Biochemist: What is the target, and where does the binder sit?

Structural biologist: It is GrpE from Eubacteriales, a nucleotide exchange factor for the chaperone DnaK. The site consists mostly of strands, with an adjoining loop and a helical edge.

Biochemist: The target sequence is: MENEKKDIDNLQDDVAVSEEIDKNVNLEQESCSDKEVLESESDGICSNDDENSQNEESEPALRIGLLEKTIKDKEDAYLRLNAEYSNYRRRTSEEKLTIGLFANEKIMSELIPIIDNMERALSSFDEKESSMYQGVDLVYKQLIDVLAKQGLEEIYPKMGDDFDHNFHMAVLQEPSEEFEAGKVTMVLQRGYKLGKKVLRAAMVKVSS

The starting binder, a nanobody of 112 residues, is: EVQLVESGGGLVQAGGSLRLSCVASGITLDDGLNAWYRQPPGNERDWVATIEGDKPTYADSVKGRFTVSRDNAKNTLYLQMNSLEPEDTATYYCWDYQSSIWGQGTLVTVSS

Predicted complex (target, then binder):
């Protein structure tokens, strides 16, 4: 399948009929009975005993009936093919969106440690007004902004927020006079999420 | 490069003891904040113990049974686990705050 992206195959799924799809369609079986639905030629063919007097006069009518059945069978096949093609297109579109999300997820996850290192480098400067600090800080902020435009959000709870197992990971638990049990007392490491998926939980201290 | 490598895991009977080691290379653990976590099979990673400077702190489930320590000369973090219970079965990971890295984990299985 994948190897055939460029030639789509022979259709696999498809279309198939090229020919092949034709087989299962059994259109002929069904069409035999629509004579009464379509109508009008209910005449001698269904008469009796198998040989009705229509042989000589009804040969054009028999040929028209066969052609009408063939048209019906091809229309049914065409409708089925259209439905299959529509489903294939919808499915393929959904798959392409999913692949895009997964691709961004991987690269963003690998960028998170680099973001941490930039934060650590910035925190090691003594002079936050030096041109070197300001240059690195600008690059850091631009990186964060670019990633945010692609859906990356930080997880950075405030002191006093409830500890949330879905977004936070405890590094230690200590009693606190300011906060009751189960509250975030300090954030040691930022977390990050992409859409609904948590790429890394925030590492926090929790009151006990 | 910067690396944490855990070792010392294995199979032990309930009531037994194990000592885990986490050797750091590329970074120095001196006076840092280091922690042990564990991930039981099929569950999330849980905090076990932390040492910050000389001060150890423990999860309630392991207090009195586990001891975290650090040997600066060997650049190694330790977890002494005593009175092991089947519920202690997990993959144990070490973590270093300064570098923000994890070790690869070492499996501890406690049989009844």
């Amino acid at each position: 399948m994948e190897n055939e992206k460029k030639d789509i195959d022979n259709l696999q799924d498809d279309v198939a009929v090229s020919e092949e799809i034709d087989k299962n369609v059994n259109l002929e079986q069904e069409s035999c009975s629509d004579k009464e639905v379509l109508e009008s030629e209910s005449d001698g063919i269904c008469s009796n005993d198998d040989e009705n007097s229509q042989n000589e006069e009804s040969e054009p009518a028999l040929r028209i009936g066969l052609l009408e059945k063939t048209i019906k069978d091809k229309e049914d096949a065409y409708l089925r093919l259209n439905a299959e093609y529509s489903n294939y297109r919808r499915r393929t579109s959904e798959e392409k969106l999913t692949i895009g999300l997964f691709a961004n997820e991987k690269i963003m996850s690998e960028l998170i440690p680099i973001i941490d290192n930039m934060e650590r480098a910035l925190s090691s400067f003594d002079e936050k007004e030096s041109s070197m600090y300001q240059g690195v800080d600008l690059v850091y902020k631009q990186l964060i902004d670019v990633l945010a435009k692609q859906g990356l959000e930080e997880i950075y709870p405030k002191m006093g927020d409830d500890f949330d197992h879905n977004f936070h990971m405890a590094v230690l638990q200590e009693p606190s006079e300011e906060f009751e049990a189960g509250k975030v007392t300090m954030v040691l490491q930022r977390g990050y999420k992409l859409g609904k998926k948590v790429l890394r939980a925030a590492m926090v201290k929790v009151s006990s | 490069e910067v690396q944490l490598v855990e070792s010392g895991g294995g199979l032990v009977q309930a009531g037994g003891s194990l000592r885990l080691s986490c050797v750091a290379s590329g970074i120095t653990l001196d006076d840092g904040l280091n922690a042990w976590y564990r991930q039981p099979p099929g569950n999330e990673r849980d905090w076990v113990a932390t040492i910050e400077g000389d001060k150890p702190t423990y999860a309630d489930s392991v207090k009195g049974r586990f001891t975290v320590s650090r040997d600066n000369a060997k650049n190694t973090l330790y977890l002494q686990m005593n009175s092991l219970e089947p519920e202690d079965t997990a993959t144990y990971y070490c973590w270093d705050y300064q570098s923000s890295i994890w070790g690869q984990g070492t499996l501890v299985t406690v049989s009844s």

How should I read the results?

Structural biologist: All structures and binding effects here are computed, not measured. Numbering is sequential along each chain, without an antibody scheme. Each variant is built on and compared with the current lead, initially the starting design.

Biochemist: Take L33I, W95Y and S100G. In the binder, L33 in CDR1 packs on target V171. In CDR3, W95 covers V171 and M203, and S100 hydrogen-bonds to R120 and Q189.

Structural biologist: The predicted loss is large, and no reliable pose emerges. A smaller ring at 95 and the missing hydroxyl at 100 could both contribute.

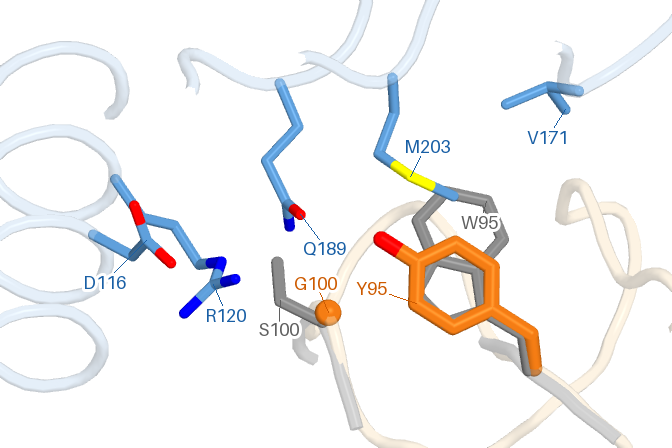
W95Y and S100G overlaid on the lead's pose near target R120, V171, Q189 and M203, with old side chains gray, new ones orange and target residues blue. These views use one predicted model apiece and draw its polar contacts as dashes; the text goes by what most predictions agree on, which may be fewer bonds.

Biochemist: What about K55E, T57L and Y97R? In CDR2, K55 has no steady contact and T57 grazes target Q173. Y97 in CDR3 packs on target L188 and hydrogen-bonds to its backbone.

Structural biologist: Predicted affinity is much lower, with no dependable placement. Arginine may be a poor partner for leucine, though the substitutions cannot be separated.

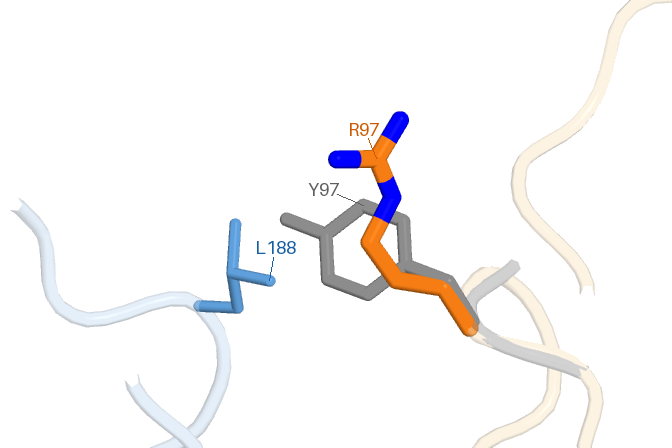
Y97R overlaid on the lead's pose beside target L188.

Biochemist: And L33I, G53D and Y97L? L33 and Y97 rest on target V171 and L188 respectively, while G53 in CDR2 has no steady partner.

Structural biologist: This is a predicted gain, and it becomes the current lead. L97 packs on target L188 and Q189, and its backbone hydrogen-bonds to Q189. I33 only brushes V171 and L188, D53 makes no lasting contact, and binder S100 gains a bond to target R200. Leucine may fit this patch better, but the gain belongs to the set.

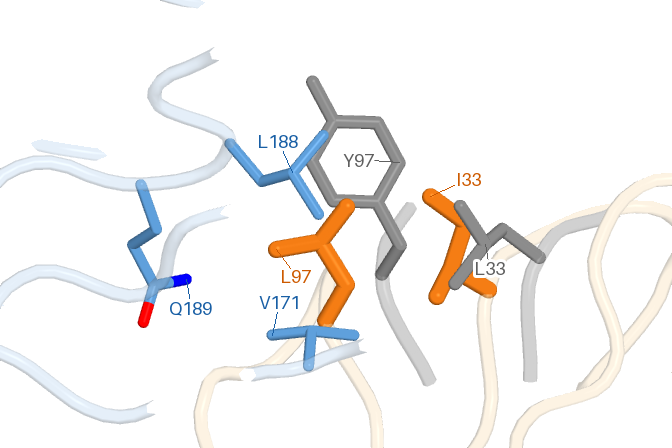
Y97L and L33I with target V171, L188 and Q189.

Biochemist: Consider T50K with S100T. T50 in CDR2 bonds to the backbone of target V171 and packs on L172. S100 now bonds to target D116, Q189 and R200.

Structural biologist: The pair is computed to be strongly unfavorable, and the pose is uncertain. Lysine probably cannot reproduce threonine's short hydrogen bond, and an added methyl might crowd position 100.

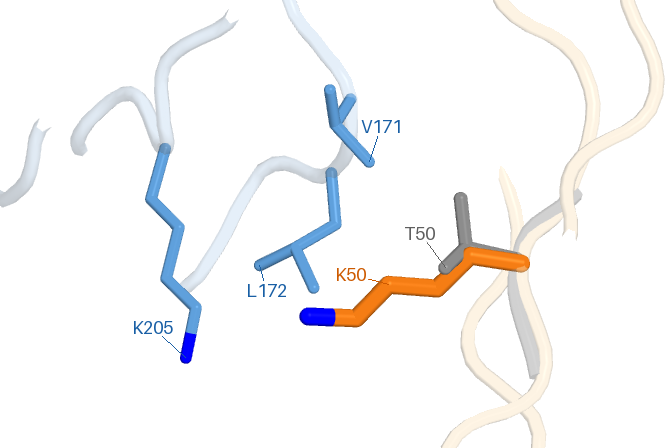
T50K overlaid on the lead's pose near target V171, L172 and K205.

Biochemist: How do L29K and T57Y fare? L29 in CDR1 has no steady contact, and T57 just reaches target L172 and Q173.

Structural biologist: Predicted affinity is higher, so both enter the current lead. Y57 packs on target L172, as binder E52 now does, while framework Y37 loses its packing on target A170. K29 has no steady partner. Better coverage of the hydrophobic L172 is a plausible explanation.

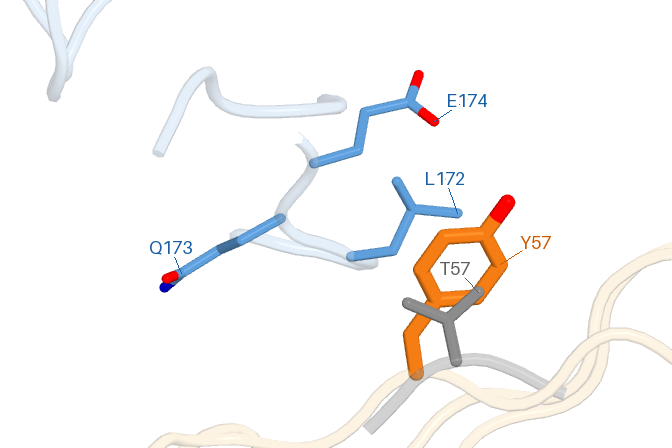
T57Y with target L172, Q173 and E174.

Biochemist: Suppose we apply D53G and Y57T. D53 has no stable contact, and Y57 lies against target L172.

Structural biologist: That brings a large predicted loss and no convincing pose. Removing the ring may matter, but earlier designs dock with both these residues, so contacts do not fully explain it.

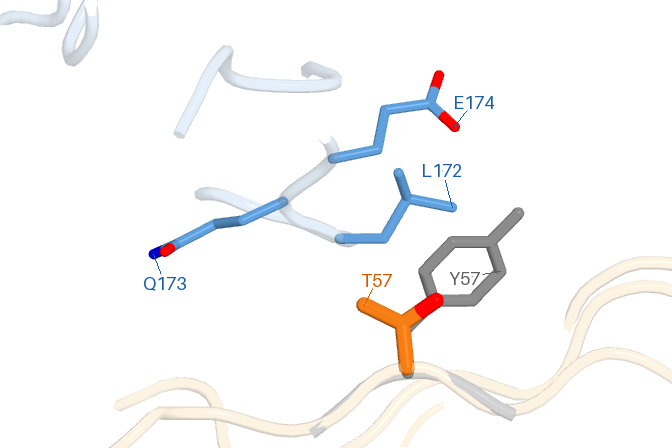
Y57T overlaid on the lead's pose near target L172, Q173 and E174.

Biochemist: What of E52Y and S100W? E52 in CDR2 packs on target L172 and forms a salt bridge with K205. In this lead, S100 bonds to target Q189.

Structural biologist: Predicted affinity falls sharply, leaving the binding mode unresolved. Tyrosine cannot keep the salt bridge, and tryptophan is far bulkier than serine; either could be costly.

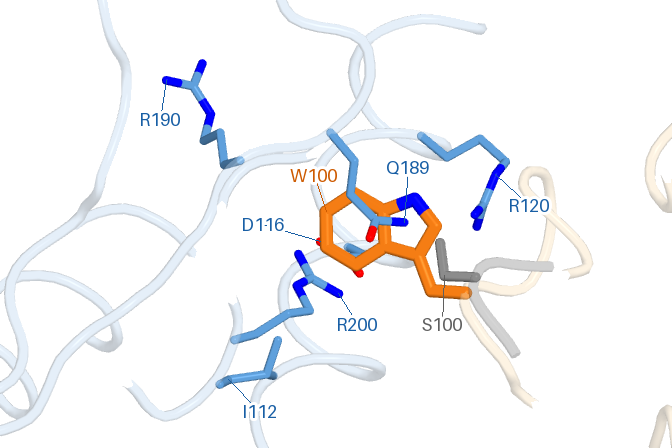
S100W overlaid on the lead's pose near target D116, R120, Q189 and R200.

Biochemist: And E52V with Y57W? Both old residues pack on target L172, and E52 also pairs with K205.

Structural biologist: The combination is computed to be highly unfavorable, without a trustworthy pose. More hydrophobic side chains apparently do not suffice here, perhaps because charge and shape also matter.

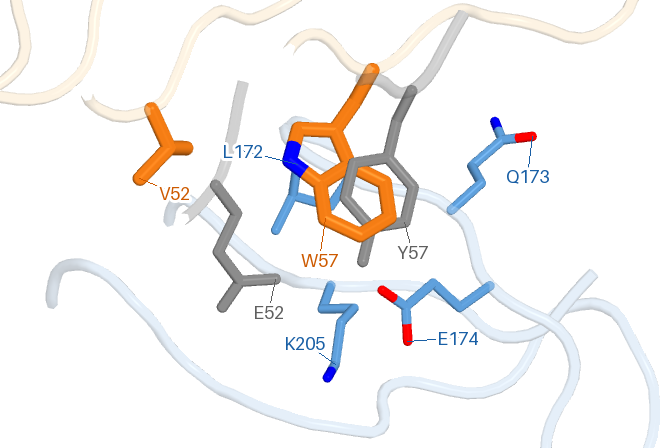
Y57W and E52V with target L172, Q173, E174 and K205.

Biochemist: Now take K29L, I33L and Y57T. K29 has no steady contact, I33 now packs on target L188, and Y57 on L172.

Structural biologist: These reversions give a predicted loss. L33 moves to target V171, T57 only skims L172 and Q173, and binder E52 stops packing on L172. L29 has no steady partner. Thinner coverage of both target leucines may be responsible.

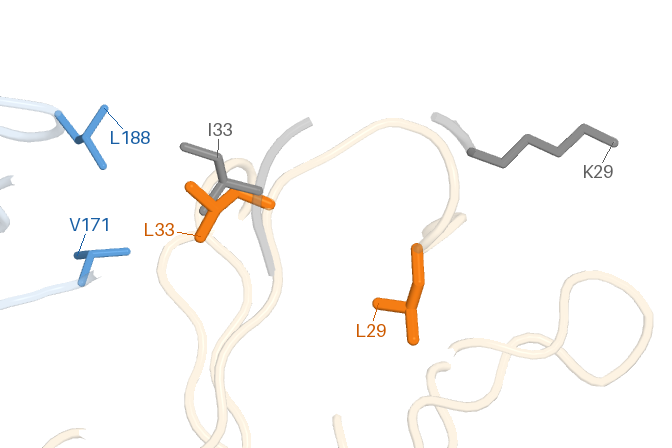
I33L and K29L with target V171 and L188.

Biochemist: What happens with T50F, Y57T and S100T? T50 bonds to the backbone of target V171 and packs on V171 and L172. Y57 touches L172, and S100 bonds to Q189.

Structural biologist: Predicted affinity is far lower, and the binder finds no clear position. Phenylalanine adds bulk and lacks the hydroxyl that likely anchors position 50, though the other substitutions may contribute.

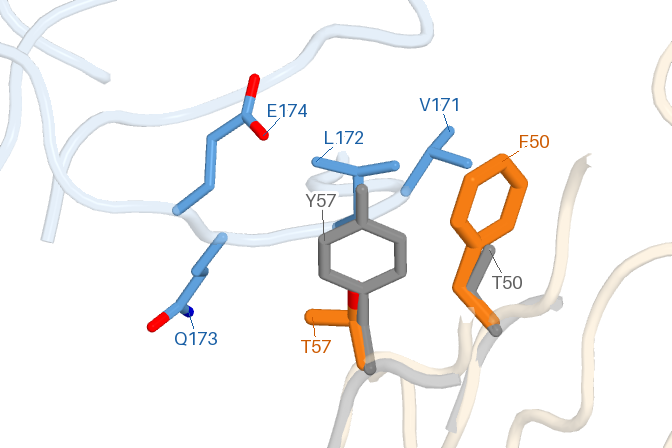
T50F and Y57T overlaid on the lead's pose near target V171, L172 and Q173.

Biochemist: How about Y57W, L97I and S100D? Y57 meets target L172, L97 packs on L188 and Q189, and S100 bonds to Q189.

Structural biologist: A large predicted loss follows, with no reliable pose. The larger ring or altered branching might disturb packing, and aspartate could be repelled by target D116.

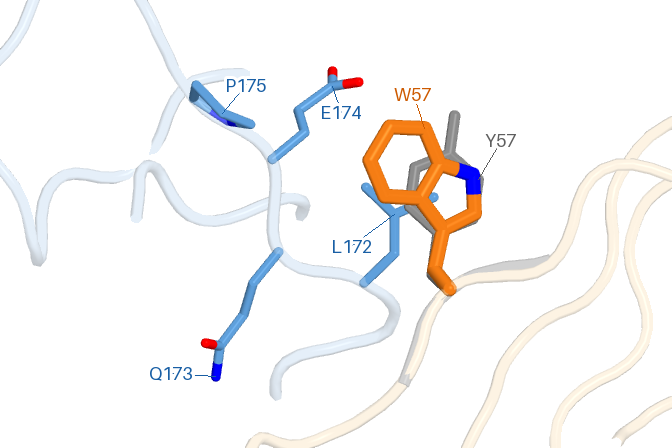
Y57W overlaid on the lead's pose near target L172, Q173, E174 and P175.

Biochemist: Consider T50S, L97Y and S100Y. T50 bonds to target V171 and packs on V171 and L172, L97 rests on L188 and Q189, and S100 bonds to Q189.

Structural biologist: They are computed to be very unfavorable. S50 keeps the backbone bond but loses the packing, suggesting that threonine's methyl is useful. Y97 packs only on target L188, and Y100 lies against D116, R120 and Q189 without hydrogen bonding. Binder Y37 gains packing on target M203, but binder E52 approaches target E174, a likely repulsion.

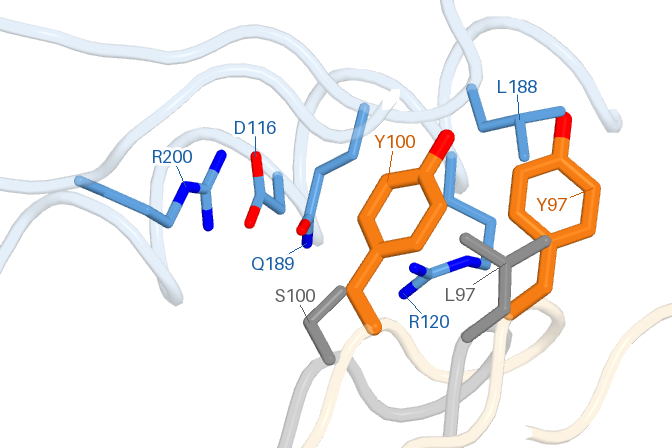
S100Y and L97Y with target D116, R120, L188, Q189 and R200.

Biochemist: What about N34Q in CDR1, with D54E and P56L in CDR2? None of the old residues steadily contacts the target.

Structural biologist: Predicted affinity rises, and all three join the current lead. The new residues make no steady contacts either, so the interface offers no explanation. An effect on loop shape is possible.

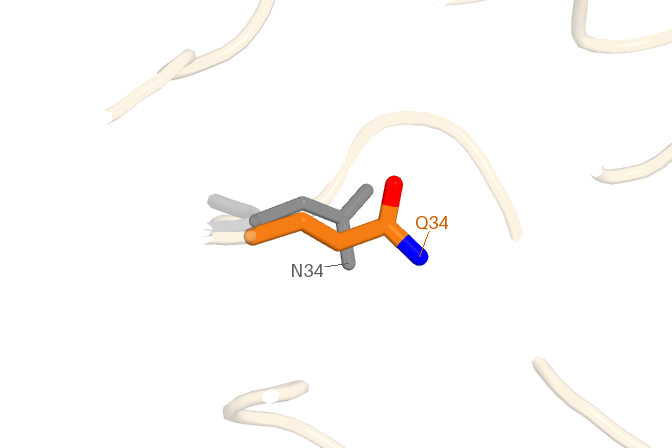
N34Q, with no target residue close enough to be drawn.

Biochemist: And E52L, W95L and S100A? E52 contacts target L172 and K205, W95 covers V171 and M203, and S100 bonds to Q189.

Structural biologist: The predicted loss is large, with no settled pose. The variant gives up a charge, a broad ring and a hydroxyl together, so none can be singled out.

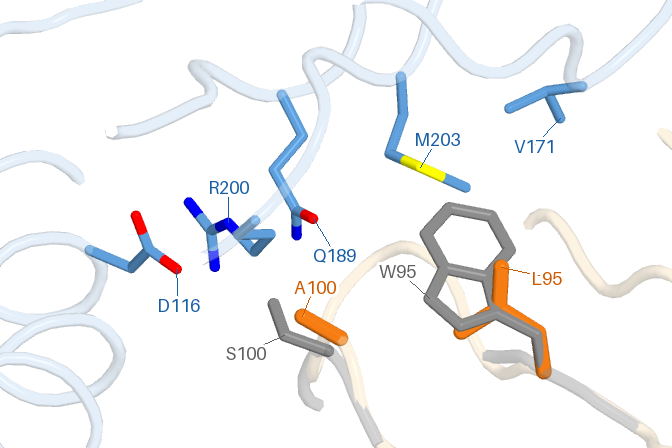
W95L and S100A overlaid on the lead's pose near target V171, Q189 and M203.

Biochemist: Take Q98R and S100W. The backbone of Q98 in CDR3 bonds to target R120, and S100 bonds to Q189.

Structural biologist: Predicted affinity drops steeply. R98 hardly reaches target R120, and W100 packs on D116 and Q189 without the hydrogen bond. The arginines may repel each other, and added bulk seems a poor replacement for polar contacts at this edge.

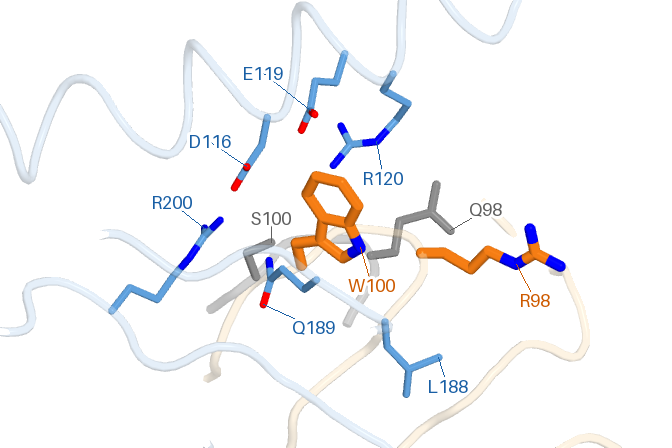
S100W and Q98R with target D116, R120 and Q189.

Biochemist: How do T50P, Y57T and L97V compare? T50 holds target V171 and L172, Y57 packs on L172, and L97 now packs just on L188.

Structural biologist: They are computed to be strongly unfavorable, and docking is uncertain. Proline cannot donate a hydrogen bond and may distort the strand, while the shorter side chains probably cover less of the target's leucines.

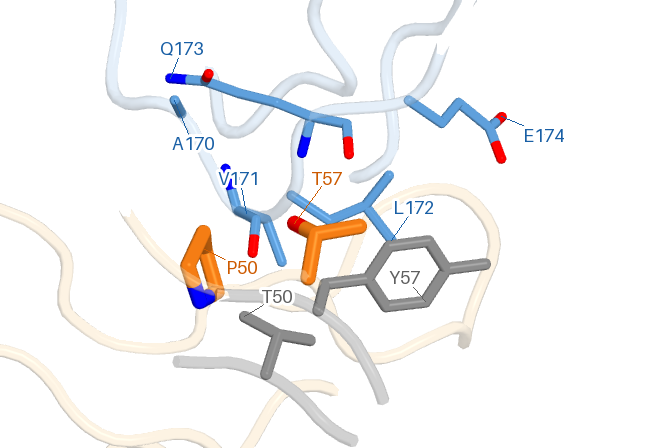
T50P and Y57T overlaid on the lead's pose near target V171, L172 and Q173.

Biochemist: What of L97R and S100R? L97 sits on target L188, and S100 bonds to Q189.

Structural biologist: Predicted affinity is much lower, with no credible pose. Long, positive side chains may clash with target R120 and R200, even with the acidic D116 nearby.

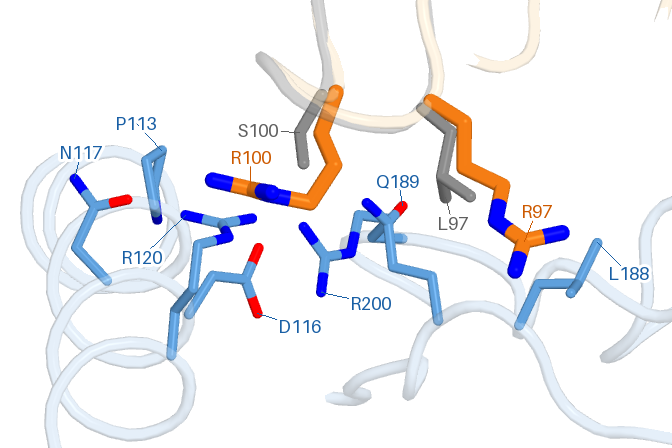
S100R and L97R overlaid on the lead's pose near target D116, R120, L188 and R200.

Biochemist: And E52L with Q98S? E52 packs on target L172 and pairs with K205, while the Q98 backbone bonds to R120.

Structural biologist: The result is a predicted loss. S98 keeps the backbone bond, but L52 has no salt bridge and only grazes target L172. Binder L97 also loses its packing on target L188. The missing charge is a likely contributor, though it is not isolated.

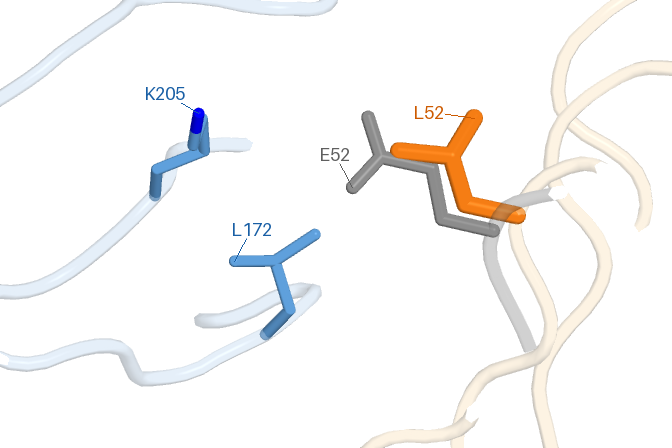
E52L with target L172 and K205.

Biochemist: Which design comes out best overall?

Structural biologist: The one carrying L29K, L33I, N34Q, G53D, D54E, P56L, T57Y and Y97L. Its predicted affinity is far higher than the starting design's, although confidence in the modelled interface is only moderate.

Its sequence is: EVQLVESGGGLVQAGGSLRLSCVASGITKDDGIQAWYRQPPGNERDWVATIEDEKLYYADSVKGRFTVSRDNAKNTLYLQMNSLEPEDTATYYCWDLQSSIWGQGTLVTVSS

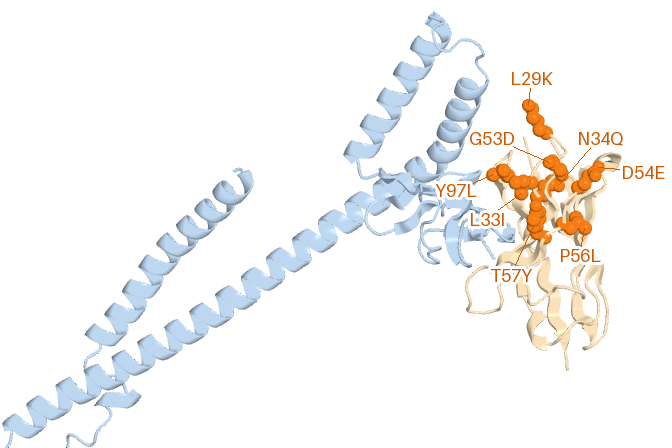
The final complex, with the target pale blue, the binder pale orange and side chains that differ from the start as orange spheres.

Biochemist: So what does this target want from a binder?

Structural biologist: The predictions favor hydrophobic coverage of the strands and loop, secured by backbone hydrogen bonds. Binder W47 and T50 bond to the backbone of target V171 and pack on V171 and L172, with threonine offering both a hydroxyl and a methyl. Binder Y37 bonds to the backbone of target A170 and joins binder W102 on target M169. Y37, W47 and W102 are never varied, so their importance is inferred from contacts alone.

Elsewhere, the predictions favor binder tryptophan 95 over target V171 and M203, tyrosine 57 against L172, and aliphatic isoleucine 33 and leucine 97 around L188. At the edges, they favor an acidic residue at binder 52 for target K205, a small serine at 100 for Q189, and the backbone bond from 98 to R120.

They disfavor replacing T50, removing the charge at 52, putting arginine at 97, 98 or 100, and adding bulk at 100, although every variant changing S100 fares poorly, even with glycine or alanine. Since all substitutions come in combinations, these preferences for individual positions remain inferences.